The starting design is an 80-residue helical minibinder that rests its fourth and fifth helices, and the loop between them, against bacterial gluconokinase.

Target sequence: MVIVVMGVSGAGKTTVGRALAETLGWPFYDGDDFHPPANIEKMRRGVPLTDADRRPWLEALQALIARHLQEGRPAVVACSALKRSYRDVLRRAGEGVRFVHLAADYETIRRRLETRQGHFFDPKLLQSQFDDLEAPDADEALILEAARPVSALVRAIITRWNLQGRR

Starting binder sequence: MGFLRYMTGRQQREFLYFYRLAEKRAREAGALDALRRLHREVEAAETPAQAVWAIVQVLHRYATVDEFEAMMELYREVTQ

Predicted complex (target, then binder):
């Protein structure tokens, strides 16, 4: 099984994903580490990535996930995965892919980021992520409210798929 | 391979290890096109990140999880 923790920037994907992986004793991967060098340069310059730019990134993540599924070795992956087509690429890695959507409305994330970033916060960058977000329904993902404590989110994920073994 | 000048001695040793591993895995799989692309892209690489990414494109298909995970640590270092 590979669990993909998805959502907009500021939703807590990395924090929840690391905490989940630590609790389970699974490896954790930050999906942003899988960008080719050209994408990293665009992101440093504030240039938006196109769907064509994202393809090699999504293919590298898909290959990672597929390898874990083939070897029977679980993992947690943090990936924004905002569009359904991106999730479809990752899901093609195999039957054992599970999505967790850390959901929040714009105002909840905006207030969180304003508090943390102050005058460096750019609401247009956040708005663009919400504009890109094609929110999964309950058939596609486990939907959890991002405002919940990290420990509660981790327990909900573990409970949903009975991950720490059966008692 | 001018990009090696931007790597530490440890990173150079790790790069050479993963480069040979990628060659080995591509040959074992009979992936001759992947092997030729690997050689071409490493020879053309101007930065460590470009050179290691050429290895990523081979090992993501043909390496074990442990091998790929270890290689991705080097990739993260050279993209910082």
């Amino acid at each position: 099984m590979v669990i993909v923790v998805m959502g907009v920037s500021g939703a807590g994907k990395t924090t929840v994903g690391r905490a989940l992986a630590e609790t389970l004793g699974w490896p954790f991967y930050d999906g942003d580490d899988f960008h080719p060098p050209a994408n990293i340069e665009k992101m440093r310059r504030g240039v938006p990535l196109t769907d064509a730019d994202r393809r090699p990134w999504l293919e590298a993540l898909q290959a990672l996930i597929a390898r874990h599924l083939q070897e029977g070795r679980p993992a947690v992956v943090a990936c924004s995965a905002l569009k359904r087509s991106y999730r479809d690429v990752l899901r093609r890695a195999g039957e054992g892919v599970r999505f967790v959507h850390l959901a929040a409305d714009y105002e909840t994330i905006r207030r969180r980021l304003e508090t943390r970033q102050g005058h460096f916060f750019d609401p247009k960058l956040l708005q663009s992520q919400f504009d890109d977000l094609e929110a999964p329904d309950a058939d596609e993902a486990l939907i959890l409210e991002a405002a919940r404590p990290v420990s509660a989110l981790v327990r909900a994920i573990i409970t949903r798929w009975n991950l720490q073994g059966r008692r | 391979m001018g990009f090696l000048r931007y790597m530490t001695g440890r990173q150079q040793r790790e790069f050479l290890y993963f480069y040979r591993l990628a060659e080995k895995r591509a040959r074992e799989a009979g992936a001759l096109d992947a092997l030729r692309r690997l050689h071409r892209e490493v020879e053309a690489a101007e930065t460590p990140a470009q050179a290691v990414w050429a290895i990523v494109q081979v090992l993501h298909r043909y390496a074990t999880v442990d091998e790929f995970e270890a290689m991705m640590e080097l990739y993260r270092e050279v993209t910082q």

Binder Trp53, Phe68 and Met72 gather around target Phe34, while binder Val65 and Asp66 meet a charged patch around target Arg73. All structures and binding outcomes here are predictions, with no experimental measurements behind them. Each round makes its replacements in the running best.

Q: Binder Thr64 grazes target Arg67 and Glu71, Met72 touches target Phe34, and Arg76 forms a salt bridge with target Asp33. What do Thr64Ser, Met72Phe and Arg76Lys do together?

A: Predicted affinity rises sharply, and all three carry forward. Ser64 stays peripheral, Phe72 covers target Asp33 and Phe34, and Lys76 touches Asp33 without the salt bridge. Aromatic packing may explain the gain, but no replacement can be credited alone.

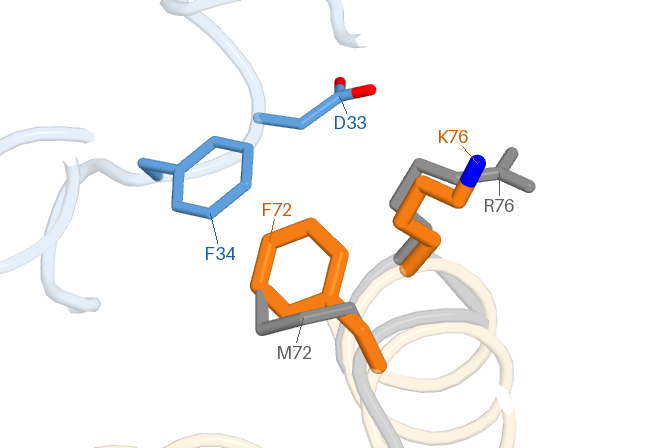
Met72Phe and Arg76Lys beside target Asp33 and Phe34, with old side chains gray, new ones orange and target residues blue. Here and below, any dashes link polar atoms that lie close in one sampled model; the description keeps to bonds found in a majority of the models.

Q: Binder Phe72 lies against target Asp33 and Phe34. How does Phe72Glu fare?

A: It is expected to hurt badly, so Phe72 stays. The complex cannot be placed with confidence, leaving its contacts unknown. Plausibly, glutamate gives up hydrophobic packing and repels Asp33.

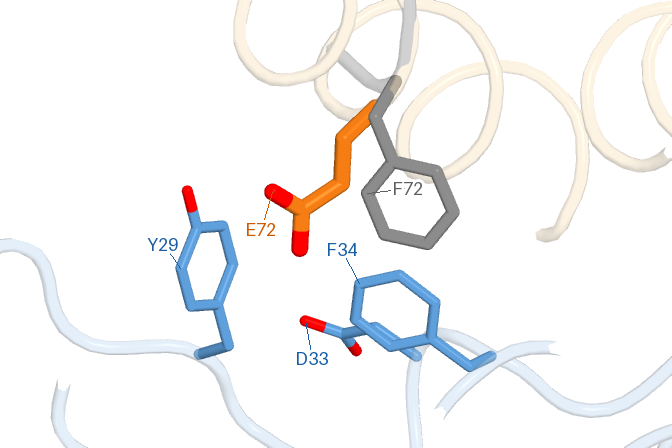
Phe72Glu with target Tyr29, Asp33 and Phe34.

Q: Binder Asp66 makes a salt bridge with target Arg73. What follows from Asp66Trp?

A: Predicted affinity falls steeply, and Asp66 is kept. Tryptophan leans on the arginine, but that contact apparently cannot make up for the lost charge pairing.

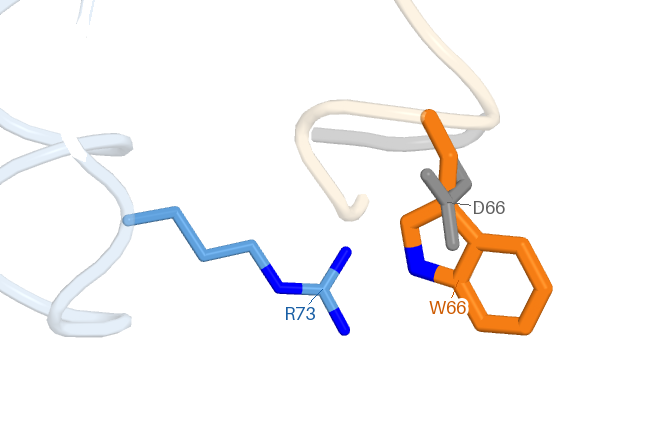
Asp66Trp beside target Arg73.

Q: Binder Glu69 touches target Tyr29 and hydrogen-bonds to it. What does Glu69Asp do?

A: The replacement is expected to help and joins the running best. Aspartate keeps both interactions, so the contacts do not explain the gain. Its shorter side chain may lose less freedom on binding.

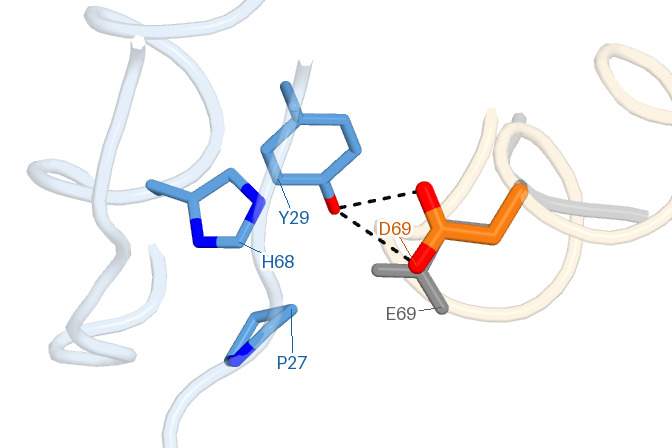
Glu69Asp with target Pro27, Tyr29 and His68.

Q: Binder Val65 nestles among target Arg67, His68, Glu71 and Arg73, and its backbone hydrogen-bonds to Glu71. How does Val65Ile compare?

A: Predicted affinity is about level, and Val65 remains. Isoleucine meets the same residues without the backbone bond, suggesting that a slightly larger branched, nonpolar side chain is tolerated.

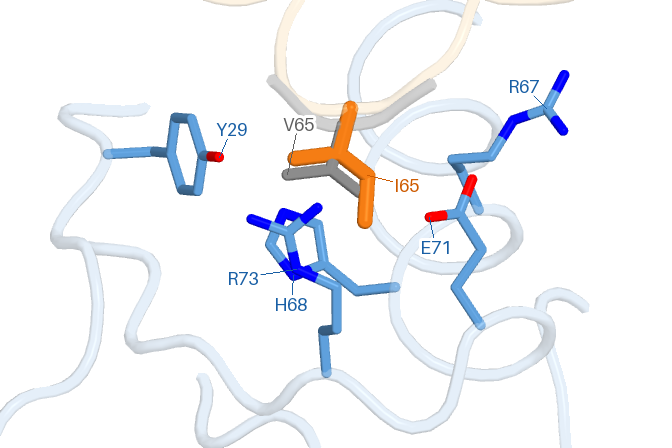
Val65Ile among target Tyr29, Arg67, His68, Glu71 and Arg73.

Q: With binder Val65 in that same niche, what is the effect of Val65Tyr?

A: A large fall in predicted affinity leaves valine in place. Tyrosine keeps the same neighbours and hydrogen-bonds to target Glu71 and the Arg67 backbone. However, the binder loses Arg61's backbone bond to target Arg67, Asp66's salt bridge and Asp69's packing against target Tyr29. The bulky ring probably pushes the surrounding interface out of register.

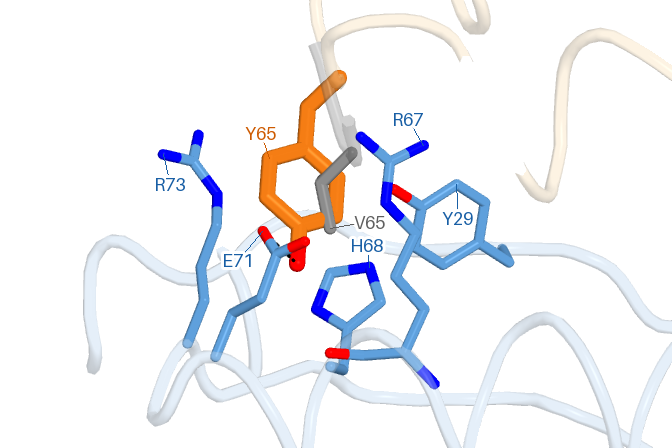
Val65Tyr among target Tyr29, Arg67, His68, Glu71 and Arg73.

Q: Binder Asp69 rests on target Tyr29 and shares a hydrogen bond with it. What about Asp69Leu?

A: This is expected to hurt greatly, and Asp69 stays. Leucine still touches the tyrosine but cannot bond to its hydroxyl. Both glutamate and aspartate make a hydrogen bond here, so that interaction likely matters.

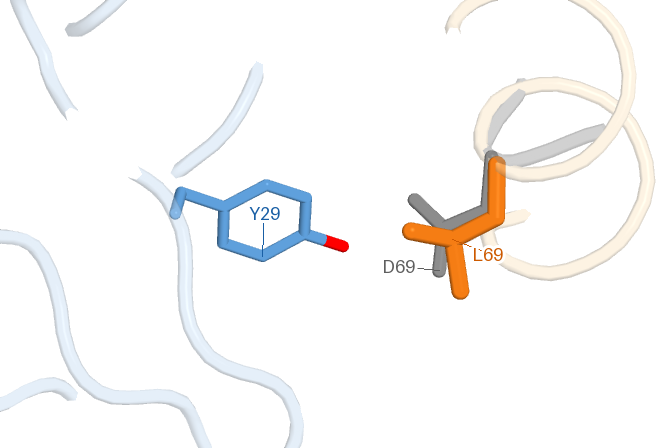
Asp69Leu beside target Tyr29.

Q: Binder Trp53 spans target Phe34 through Pro37, and Phe72 covers target Asp33 and Phe34. Binder Thr79 touches target Ile40 and bonds through its backbone to target Arg44. What comes of combining Trp53Tyr, Phe72Leu and Thr79Ala?

A: Predicted affinity falls, and none is kept. Tyr53 reaches only target Pro36 and Pro37, Leu72 meets target Tyr29 and Phe34, and Ala79 scarcely reaches its former partners. Binder Lys76 gains a salt bridge to target Asp33. The smaller side chains may cover too little surface, though their effects cannot be separated.

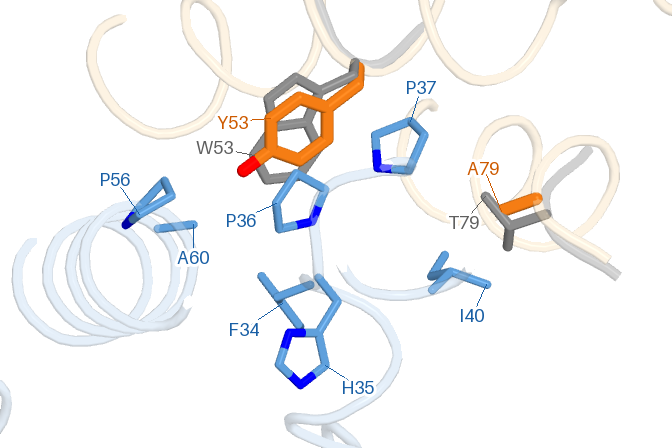
Trp53Tyr and Thr79Ala with target Phe34, His35, Pro36, Pro37 and Ile40.

Q: Binder Gln50 lies against target Pro37. What does Gln50Glu change?

A: Predicted affinity hardly moves, so Gln50 remains. Glutamate keeps the proline contact, which seems indifferent to the added charge.

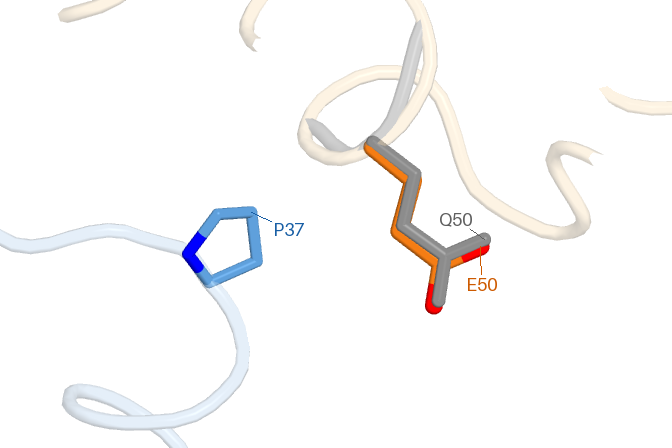
Gln50Glu beside target Pro37.

Q: Binder His60 touches target Ala63. How does His60Trp fare?

A: It is expected to make little difference and is not adopted. The larger ring also reaches target Ala60, but the extra contact appears to bring no net benefit.

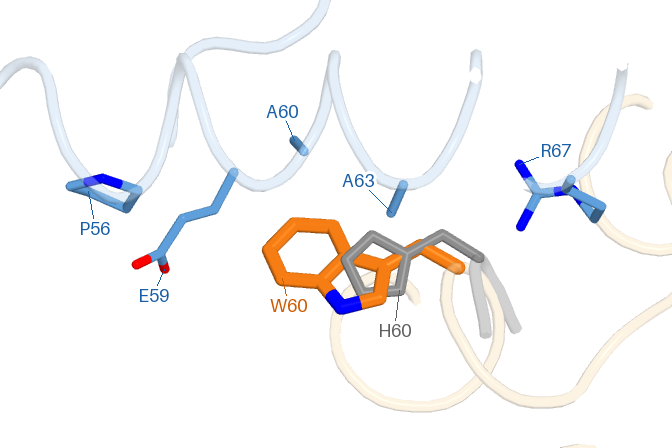
His60Trp with target Pro56, Glu59, Ala60, Ala63 and Arg67.

Q: Binder Val65 still sits among target Arg67, His68, Glu71 and Arg73. What happens with Val65Lys?

A: Predicted affinity falls sharply, and the running best stands. Lysine hydrogen-bonds to target Tyr29 and touches His68 and Arg73, but loses Arg67 and Glu71. Those losses, with a positive charge close to Arg73, probably outweigh the new bond.

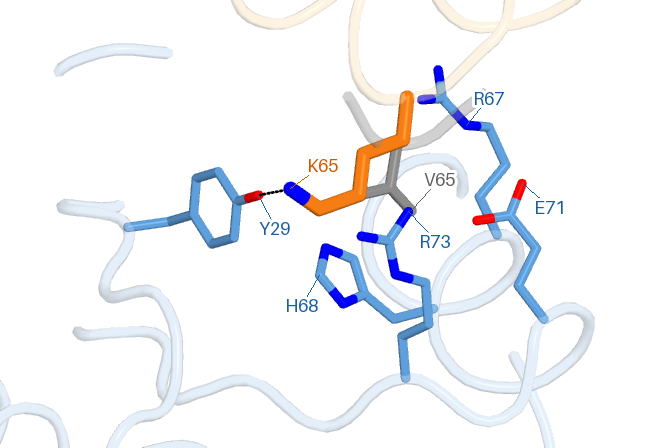
Val65Lys among target Tyr29, Arg67, His68, Glu71 and Arg73.

Q: Starting from the same valine contacts, how does Val65His compare?

A: Histidine is expected to hurt severely, so Val65 is retained. It keeps valine's neighbours and hydrogen-bonds to target His68 and Glu71, so the contacts offer no clear explanation. As with tyrosine and lysine, a larger polar side chain may fit poorly or be costly to strip of water.

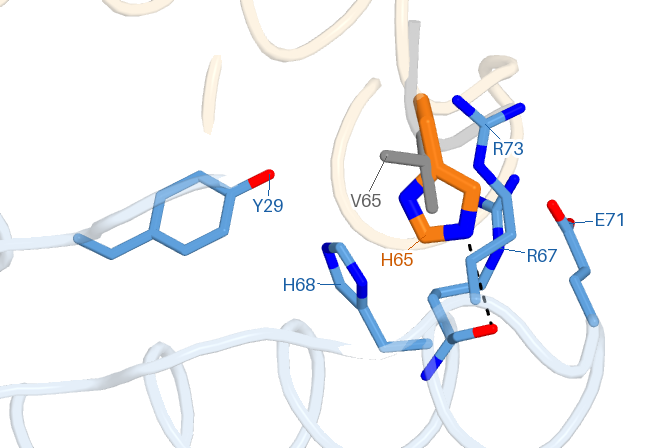
Val65His among target Tyr29, Arg67, His68, Glu71 and Arg73.

Q: Binder His60 rests on target Ala63. What does His60Ile do?

A: Predicted affinity rises, making this the running best. Isoleucine contacts target Phe34, Ala60, Ala63 and Leu64, and binder Arg61 now touches target Ala63. A branched aliphatic shape seems to fit this hydrophobic patch better than the rings of histidine or tryptophan.

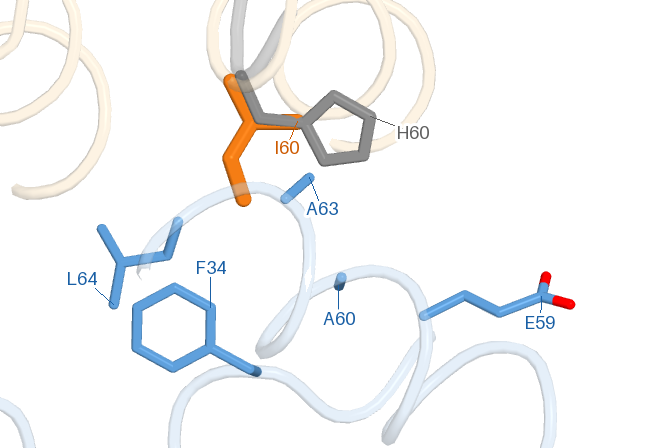
His60Ile with target Phe34, Glu59, Ala60, Ala63 and Leu64.

Q: Binder Ser64 brushes target Glu71, and Phe68 presses against target Phe34 and Leu64. Binder Tyr75 touches target Pro37 and hydrogen-bonds to the backbone of target His35. What follows from Ser64Asp, Phe68Leu and Tyr75Val?

A: Together they bring a steep fall in predicted affinity and are dropped. Asp64 forms a salt bridge with target Arg67 but sits near the like-charged Glu71. Leu68 only skims target Tyr29 and Leu64, and Val75 trades the tyrosine's contacts for target Asp33.

Elsewhere, binder Ile60 loses target Phe34 and Leu64, and binder Asp69 loses its hydrogen bond, although Phe72 gains target Tyr29 and Lys76 pairs with target Asp33. A loosened hydrophobic centre is a plausible cause, but this round isolates no single replacement.

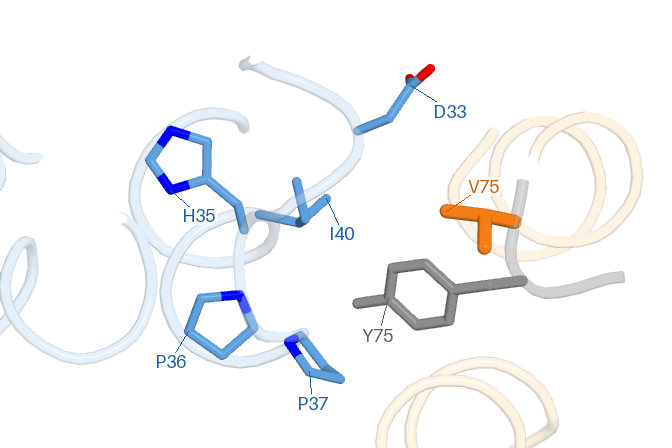
Tyr75Val with target Asp33, His35, Pro36, Pro37 and Ile40.

Q: Binder Ala63, in the loop, hydrogen-bonds through its backbone to target Arg67. What is the effect of Ala63Tyr?

A: It is expected to hurt, and alanine stays. The backbone bond persists, so the contacts leave the result unexplained. The loop may accommodate a large ring poorly.

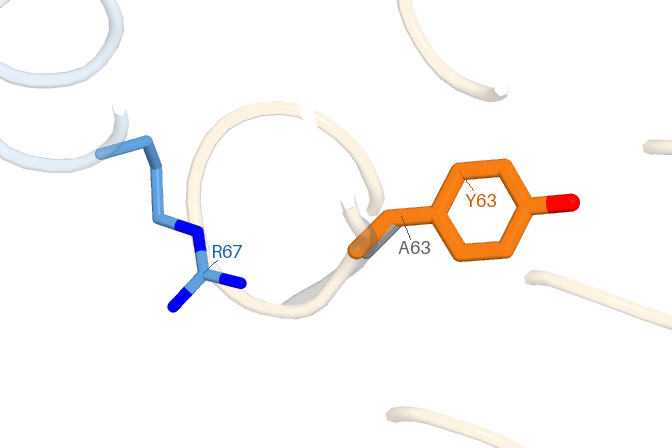
Ala63Tyr beside target Arg67.

The best design overall carries Thr64Ser, Met72Phe, Arg76Lys, Glu69Asp and His60Ile. Its predicted affinity is far above that of the start, and its interface is modelled with confidence.

Final binder sequence: MGFLRYMTGRQQREFLYFYRLAEKRAREAGALDALRRLHREVEAAETPAQAVWAIVQVLIRYASVDEFDAMFELYKEVTQ

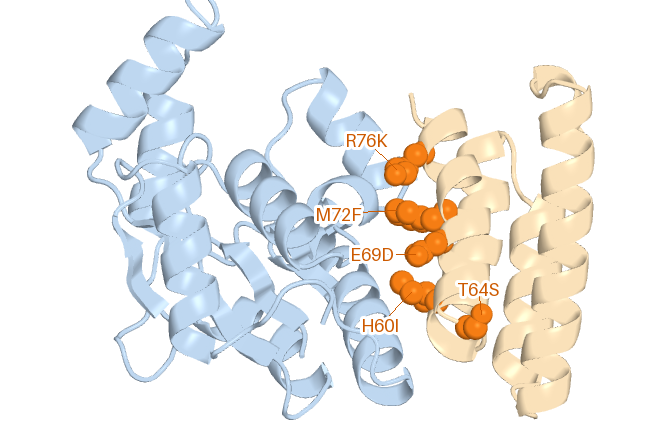
The whole final complex, with the target pale blue, the binder pale orange and side chains that differ from the start as orange spheres.

The predictions favor a binder that surrounds target Phe34 with hydrophobic side chains: isoleucine at 60 and aromatics at 53, 68 and 72. Binder Tyr75 and Thr79 extend the interface toward target His35 and Ile40. Support for positions 53, 68, 75 and 79 comes only from modelled contacts and combined replacements.

Beside this centre, the predictions favor a compact, branched nonpolar residue at binder position 65, an aspartate at 66 to pair with target Arg73, a short hydrogen-bond acceptor at 69 for target Tyr29, and a small residue at 63. They argue against a negative charge at 72, large polar or positive side chains at 65, and exchanging the acids at 66 or 69 for hydrophobic bulk.